Scientist: The target is a plasmid stabilization protein from the Parcubacteria group: MRIFFDNKFIKDFKKLPRETHEDTDRLLALVKEDPFHSLLHTKKLGGPLAGLYSFRVKEYRVLFRIEKPDTVFLIEIGNRKDIYKK

The starting nanobody is: EVQLVESGGGLVQAGGFLRLSCELRGSTLDGYAMAWFRQAPGKEREFVAGMGTYELSAEFVKGRFTISRDNAKSTVYLQMSSLKPEDTAIYFCARRESGGLSIFDEDYDYWGRGTQVTVSS

The predicted pose of the binder on its target:
């Protein structure tokens, strides 16, 4: 998998604690292997977020989309209680 | 002593291409994340693309820039195509003392002096 990030993702990510940055880096290595790796706890999203997925980073969630054949696009990151509000 | 030496920059017309090289001296590439950053005048240095345990690229280079490496030559490349005037910047190569990537320049331990890329319209 190739991984790209959106400007929204990077803006939000910079605001998060440094330990979250290191946790996210480790999980992105798993996303490269398989965005559905069991340790990611990837969810397929519905409703206004249909076509997107999320994976967990402690209390945070990373929203992403998959572009076939081999691309993951990181859209945003935020607290689980806020990230799904659209 | 670990040194990073960038080359391949220059003046190019919009739509053109360049290949940037970053030679790592005094070490091998193995086990380290390598990244390209860029800085336009008056702007913060920003992550362009990197490779370590995975590859990561900014959205603004998708389909235009490709990062690669040659371990035998201890060299990392940035192949740039479809260049635009907004790509004008100094391009820096950086090495992190781990295989994990970071988008933050402060996480990288060794830096080259940079190579200027200027794209005219």
């Amino acid at each position: 998998m190739r991984i790209f990030f959106d400007n929204k993702f990077i803006k939000d990510f910079k605001k998060l604690p440094r330990e979250t940055h290191e946790d996210t880096d480790r999980l992105l290595a798993l996303v490269k292997e398989d965005p559905f790796h069991s340790l990611l706890h990837t969810k397929k999203l519905g409703g206004p977020l249909a076509g997107l997925y999320s994976f967990r980073v402690k209390e945070y969630r990373v929203l992403f989309r998959i572009e076939k054949p081999d691309t993951v696009f990181l859209i945003e990151i935020g607290n689980r209680k806020d990230i799904y509000k659209k | 002593e670990v040194q990073l030496v960038e080359s391949g920059g220059g003046l190019v017309q919009a739509g053109g291409f360049l290949r940037l090289s970053c030679e790592l001296r005094g070490s091998t590439l193995d086990g380290y994340a390598m990244a390209w950053f860029r800085q336009a005048p008056g702007k913060e240095r920003e992550f362009v693309a990197g490779m370590g345990t995975y590859e990561l690229s900014a959205e603004f280079v998708k389909g235009r820039f490709t990062i690669s490496r040659d371990n035998a030559k201890s060299t990392v490349y940035l192949q740039m195509s479809s260049l635009k005037p907004e790509d004008t910047a100094i391009y820096f190569c950086a090495r992190r003392e781990s295989g994990g990537l970071s988008i933050f320049d402060e996480d990288y331990d060794y830096w080259g002096r940079g190579t200027q890329v200027t794209v005219s319209s």

Colleague: Every structure and binding effect we discuss is a computed prediction, not a measurement.

Scientist: Assess whether the binder mutation G52R damages binding.

Colleague: It doesn't; predicted binding improves greatly. Glycine at this CDR2 position has no steady target contact, while arginine just reaches target D25, and binder E55 gains a salt bridge to target K32. A positive charge near aspartate may help, though so light a contact hardly explains the whole gain. G52R is carried forward.

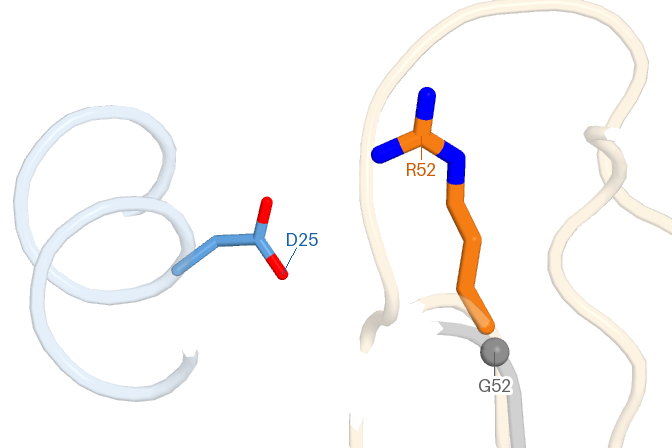
G52R is shown with target D25, with the old side chain gray, the new one orange and the target blue. Throughout, dashed lines are the polar contacts of just the one model drawn; the discussion ignores those that don't recur across predictions.

Scientist: Should I expect Y54N/E55D to boost binding on top of that?

Colleague: No, expect a steep decline. In CDR2, Y54 rests against target I3, D25, L28, A29 and K32 and hydrogen-bonds to D25, while E55 pairs with target K32. The variant has no reliable pose. Both replacements are shorter and may fall short of those partners, but their effects can't be separated.

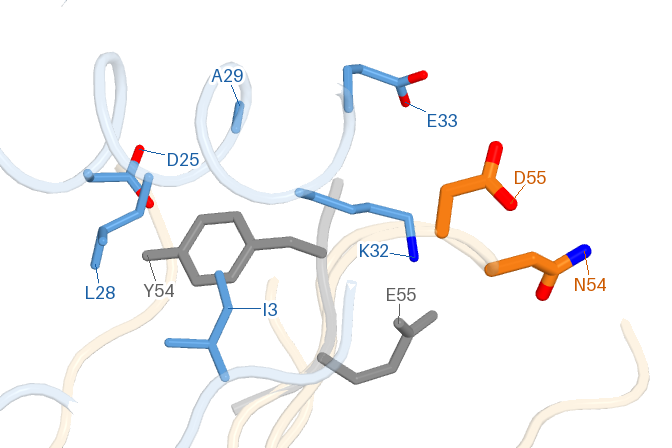
Y54N/E55D is overlaid on the earlier design's pose, with target I3, D25, L28, A29 and K32.

Scientist: Would Y54L/S57D help or hurt the interaction?

Colleague: Hurt, badly, in the prediction. Binder S57 lies against target F4 and makes backbone hydrogen bonds with target I3 and F5, as neighboring strands do. The variant puts a charge beside that pairing and removes the tyrosine ring. Either might be why it can't be placed with confidence.

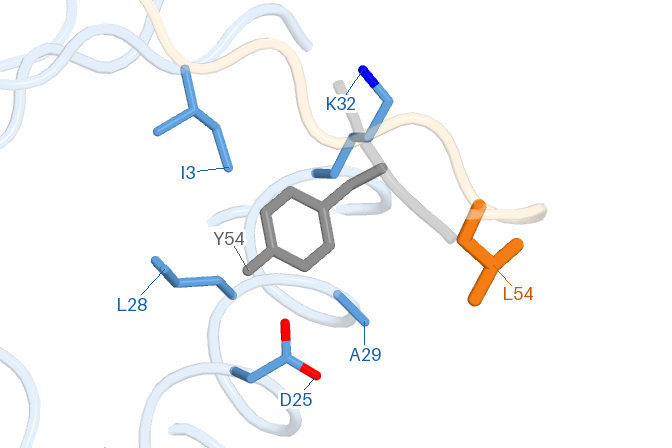
Y54L is shown with target I3, D25, L28, A29 and K32.

Scientist: Does L56H damage binding?

Colleague: It does; modelled binding suffers severely. This CDR2 leucine nestles against I3, F4 and F5 of the target strand, and with histidine no convincing complex emerges. A polar ring is probably a poor match for that hydrophobic surface, since burying it costs hydrogen bonds to water.

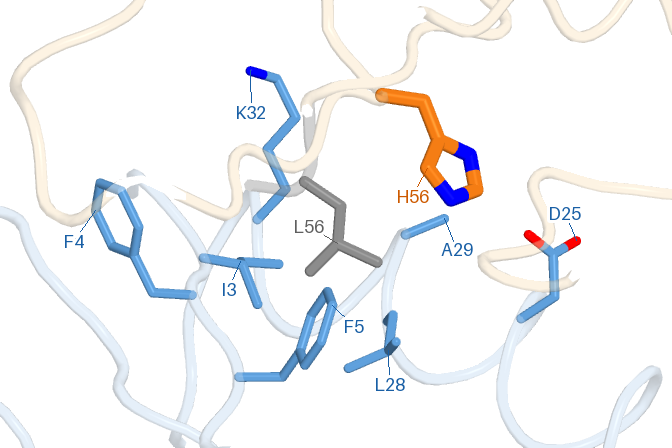
L56H is overlaid on the earlier design's pose, with target residues including I3, F4 and F5.

Scientist: Should I expect a boost from Y54L alone?

Colleague: No, expect a large decline, with no dependable pose. Leucine is hydrophobic, but it lacks both the flat ring that spans target I3 and the neighboring helix, and the hydroxyl for bonding to target D25. Hydrophobicity alone seems insufficient at this position.

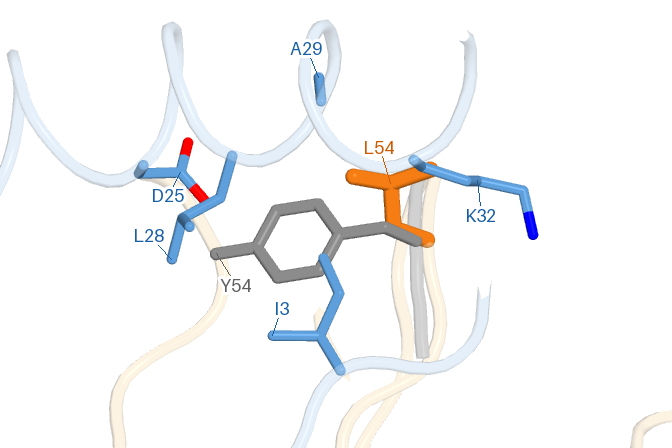
Y54L is overlaid on the earlier design's pose, with target I3, D25, L28, A29 and K32.

Scientist: Would D107W help or hurt?

Colleague: Neither, really, by the prediction. The CDR3 aspartate forms a salt bridge with target R18, whereas tryptophan leans against that arginine, and binder R52 gains a salt bridge to target D25. The gains may roughly offset the loss. The best design so far still carries only G52R.

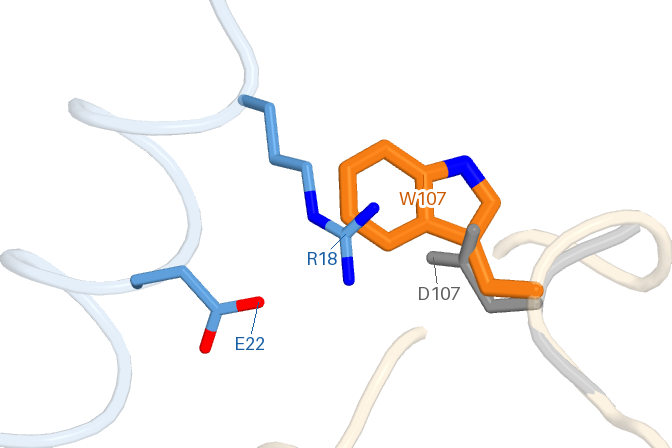
D107W is shown with target R18 and E22.

Scientist: Assess whether F104H damages binding.

Colleague: It does; predicted binding falls sharply. F104, in CDR3, sits against the target's helical residues F13, K14 and H21, and the histidine variant has no trustworthy placement. Histidine keeps a ring but is smaller and more polar, which suggests that this patch favors a nonpolar face.

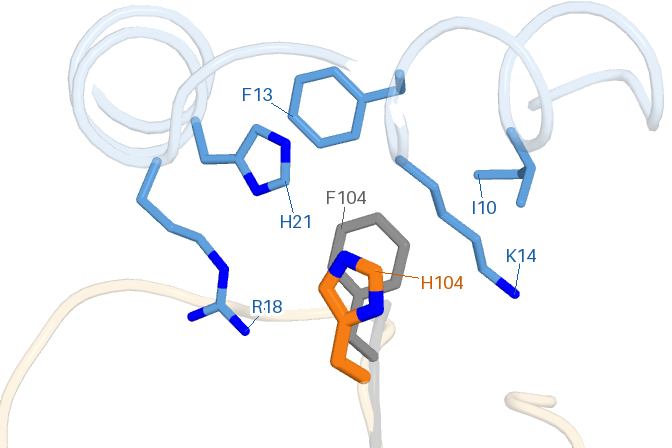
F104H is shown with target I10, F13, K14, R18 and H21.

Scientist: Should I expect Y54R/F104L to boost binding?

Colleague: No, expect a major decline. Arginine could in principle pair with target D25, and leucine keeps some hydrophobic bulk for target F13, yet the binder finds no clear pose. Losing an aromatic ring from both CDR2 and CDR3 is a plausible cause, though each mutation's share is unknown.

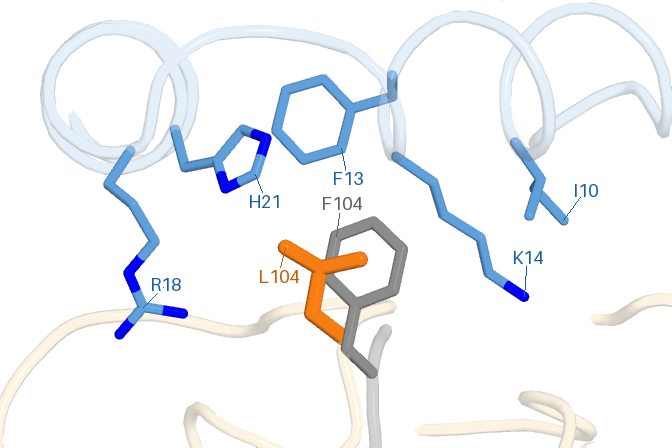
F104L is shown with target I10, F13, K14, R18 and H21.

Scientist: Would S57I help or hurt?

Colleague: Hurt; the computed loss is large. Isoleucine keeps serine's contact with target F4 and its backbone hydrogen bond to target I3, but loses the one to target F5. A bulky, branched side chain may push the strands out of alignment, so even a backbone contact can depend on the side chain.

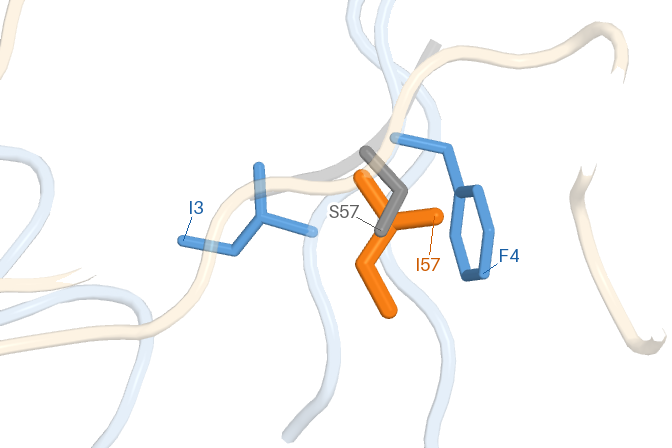
S57I is shown with target I3 and F4.

Scientist: Does A58V/F104Y damage binding?

Colleague: It does; predicted binding suffers. In CDR2, A58 touches target F5, whereas valine meets target I10. Y104 hydrogen-bonds to the backbone of target K14 and lies against K14, R18 and H21, giving up target F13. Binder I103 also picks up target K14, but in the framework F47 loses target F5, and K62 loses target F4 and its salt bridge to target E67. The binder may be shifting away from the strand, through either mutation or both.

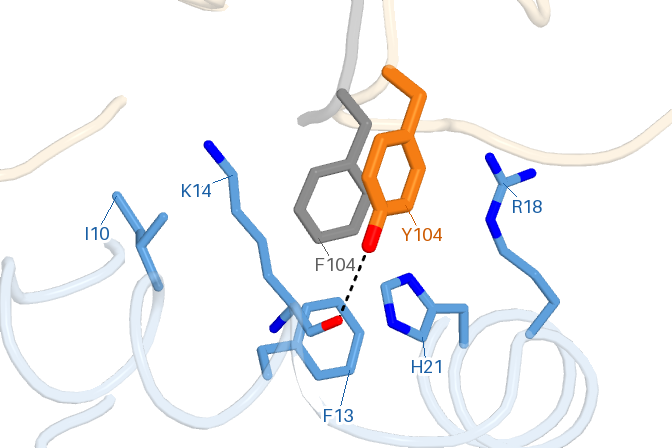
F104Y is shown with target I10, F13, K14, R18 and H21.

Scientist: Should I expect Y54F/D107T to boost binding?

Colleague: No, expect a steep drop, with the pose left uncertain. Phenylalanine keeps the ring but lacks the hydroxyl for target D25, and threonine can't form the salt bridge with target R18. Since D107W gives up that bridge at little cost, I suspect the hydroxyl, although this pair doesn't isolate it.

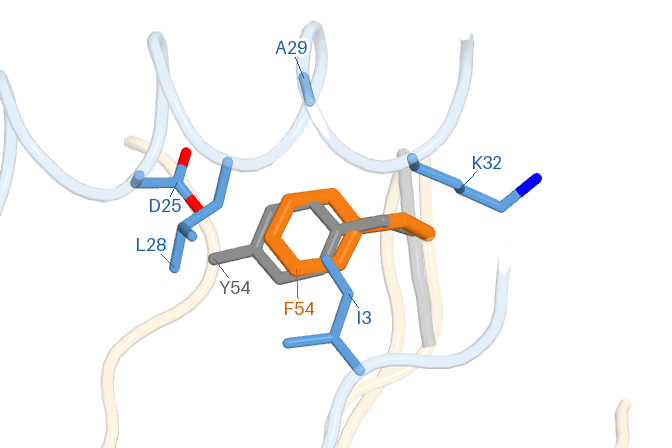
Y54F is shown with target I3, D25, L28, A29 and K32.

Scientist: Would L101N help or hurt?

Colleague: Hurt; modelled binding is weaker. This CDR3 position makes a backbone hydrogen bond to target D25 with either side chain, so the contacts don't explain the decline.

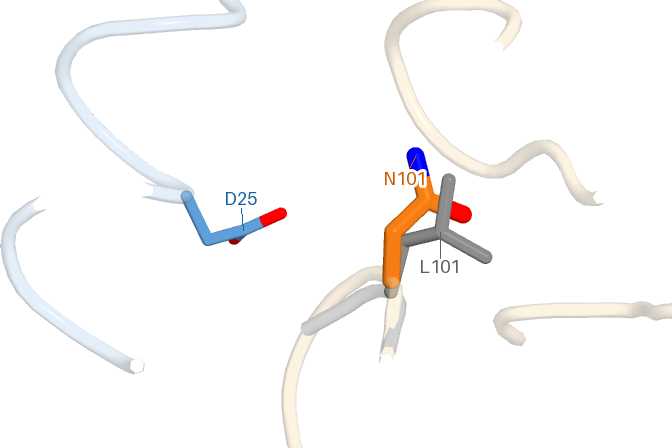
L101N is shown with target D25.

Scientist: Assess whether L29I/T53L damages binding.

Colleague: It doesn't; predicted binding improves. Position 29, in CDR1, has no steady target contact before or after. In CDR2, T53 only grazes target A29 and K32, while leucine settles against A29. Covering that small nonpolar side chain on the helix may be the benefit, though L29I could contribute indirectly. Both join G52R in the best design so far.

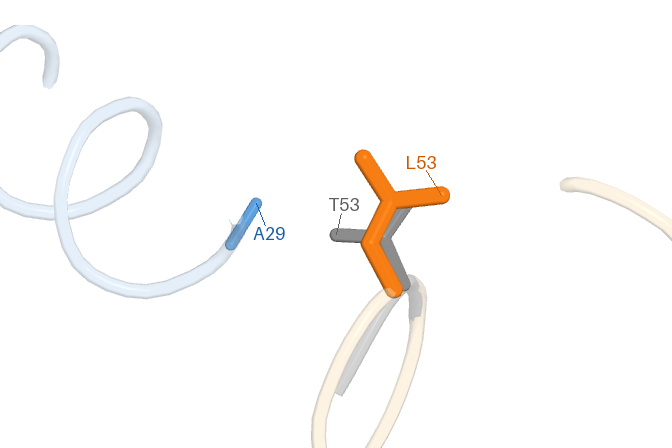
T53L is shown with target A29.

Scientist: Should I expect Y54L/F104Y to boost binding from there?

Colleague: No, expect a large decline. The variant alters both the tyrosine bonded to target D25 and the phenylalanine against target K14 and H21, and no credible pose remains. Y54L is damaging alone in the earlier design and may suffice here, so we learn little about F104Y.

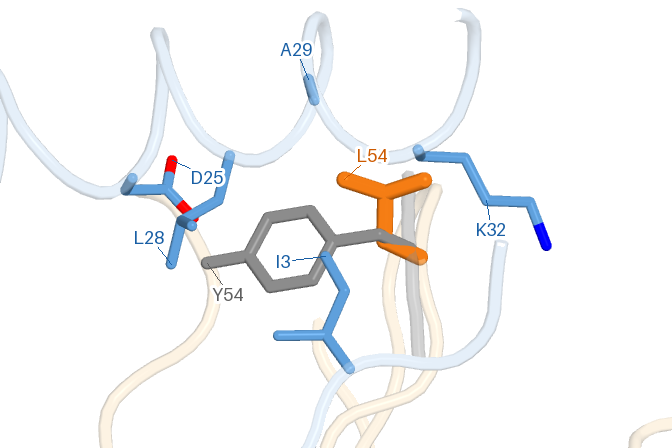
Y54L is overlaid on the earlier design's pose, with target I3, D25, L28, A29 and K32.

Scientist: Would Y54S/I103F help or hurt?

Colleague: Hurt, and heavily, as computed. Of the tyrosine's target partners, serine keeps only K32. In CDR3, F103 retains isoleucine's contacts with target F5, I10 and F13 and adds F9. Binder R52 gains a salt bridge to target D25, while binder L101 loses its backbone bond there. The lost tyrosine packing probably outweighs the additions, though F103 might also crowd its site.

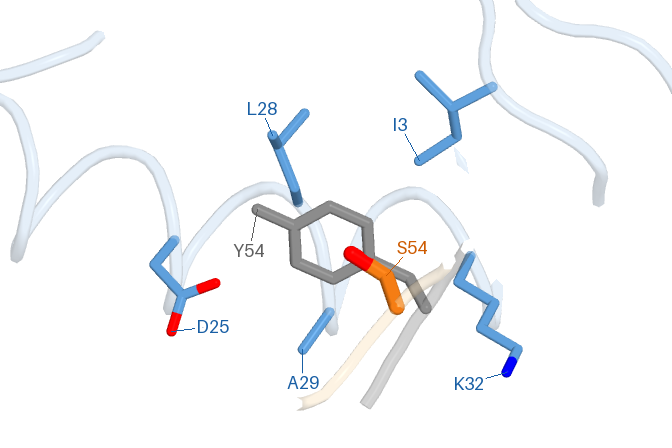
Y54S is shown with target I3, D25, L28, A29 and K32.

Scientist: Does I103P damage binding?

Colleague: It doesn't; predicted binding improves greatly. Proline touches the same target residues as isoleucine, F5, I10 and F13, and binder F104 gains contact with target I10. Proline's ring restricts the backbone, so it may hold CDR3 in a suitable shape while still offering a nonpolar surface. I103P is carried forward.

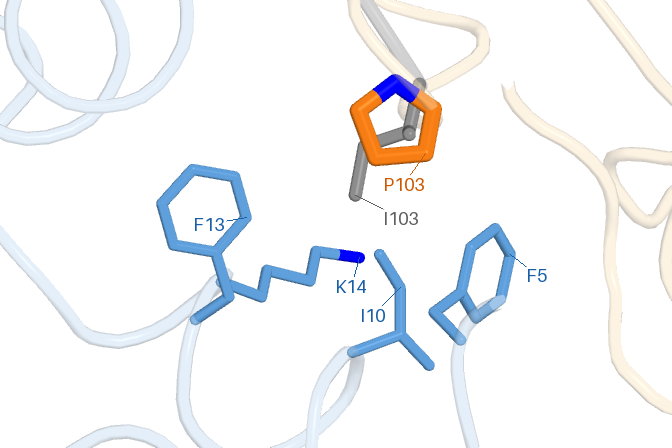
I103P is shown with target F5, I10, F13 and K14.

Scientist: Should I expect Y54F/R96G to boost binding?

Colleague: No, expect a sharp decline, without a reliable pose. R96, in CDR3, sits near the like charge of target R18 but forms a salt bridge with target E22. Glycine removes both interactions and may loosen the loop. Y54F again removes the hydroxyl for target D25, and either mutation could be responsible.

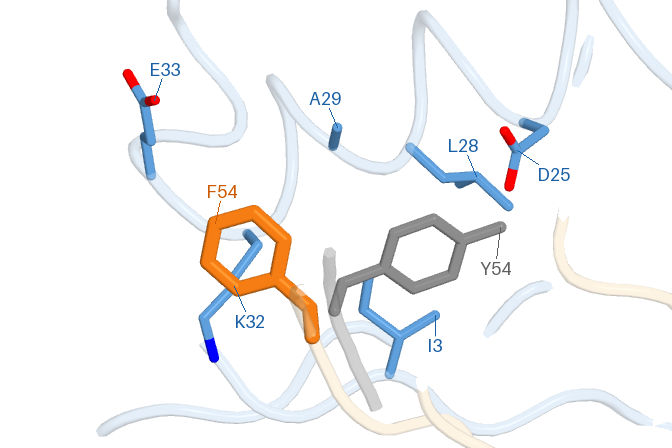
Y54F is overlaid on the earlier design's pose, with target I3, D25, L28, A29 and K32.

Scientist: Would D30S/A58P help or hurt?

Colleague: Help, according to the prediction. Position 30, in CDR1, makes no steady target contact either way, and P58 rests on target F5 as alanine does. The contacts don't explain the gain. Proline might steady the segment that pairs with the target strand, but its effect isn't separated from that of D30S. Both are kept.

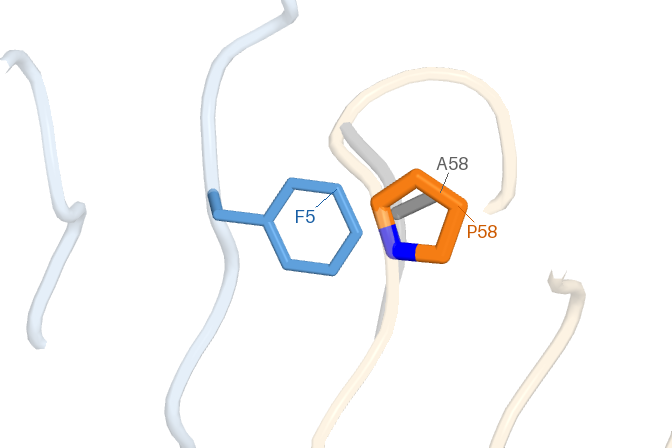
A58P is shown with target F5.

Scientist: Assess whether G99S damages binding.

Colleague: It doesn't; predicted binding is about the same. This CDR3 glycine only brushes target E22, and serine makes no lasting contact, so little seems to be at stake. The best design so far keeps glycine.

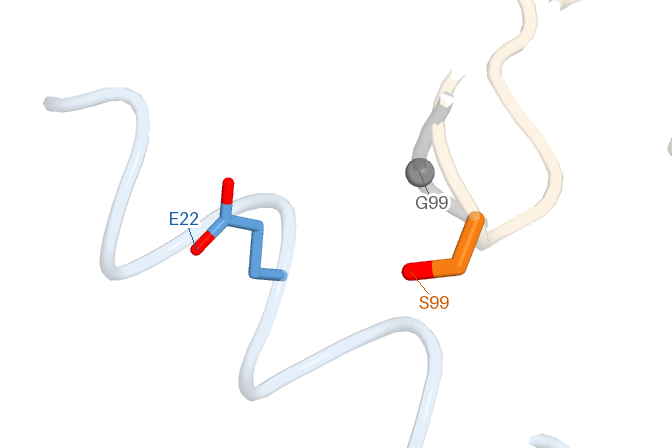
G99S is shown with target E22.

Scientist: Which design is best overall?

Colleague: The one carrying L29I/D30S/G52R/T53L/A58P/I103P, which has a confidently modelled interface and is predicted to bind far better than the start. Its sequence is: EVQLVESGGGLVQAGGFLRLSCELRGSTISGYAMAWFRQAPGKEREFVAGMRLYELSPEFVKGRFTISRDNAKSTVYLQMSSLKPEDTAIYFCARRESGGLSPFDEDYDYWGRGTQVTVSS

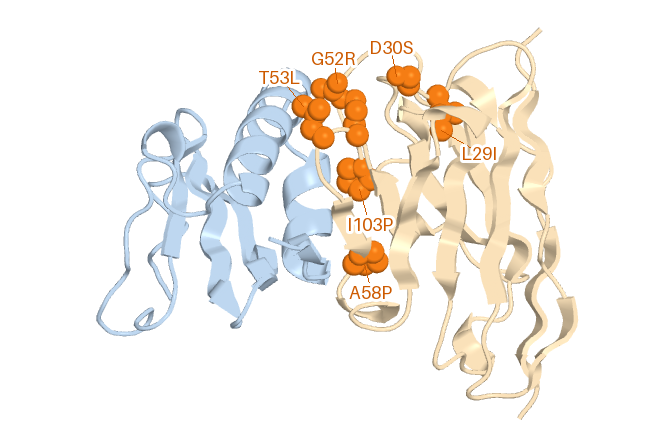
The whole final complex is shown with the target pale blue, the binder pale orange and the side chains that differ from the start as orange spheres.

Scientist: What does this target want from a binder?

Colleague: Along the target strand from I3 to F5, the predictions favor backbone pairing through binder S57 and E59, with a small serine at 57 and nonpolar packing from L56, P58 and F47. Binder K62 adds a salt bridge to target E67.

Against the target helix bearing D25, A29 and K32, they favor tyrosine at binder position 54, with arginine at 52, leucine at 53 and glutamate at 55. Every variant that replaces the tyrosine fares far worse, although only Y54L tests that alone. On the same helix, binder R96 pairs with target E22, and the backbones of binder G100 and L101 bond to target E22 and D25, respectively.

Over the hydrophobic patch around target I10 and F13, they favor a compact, rigid proline at binder position 103 and phenylalanine at 104. Binder positions 99 and 107 look more forgiving, at least of serine and tryptophan, respectively. The predictions argue against replacing the binder's Y54, putting histidine at 56 or 104, adding branched bulk at 57, or swapping L101 for asparagine.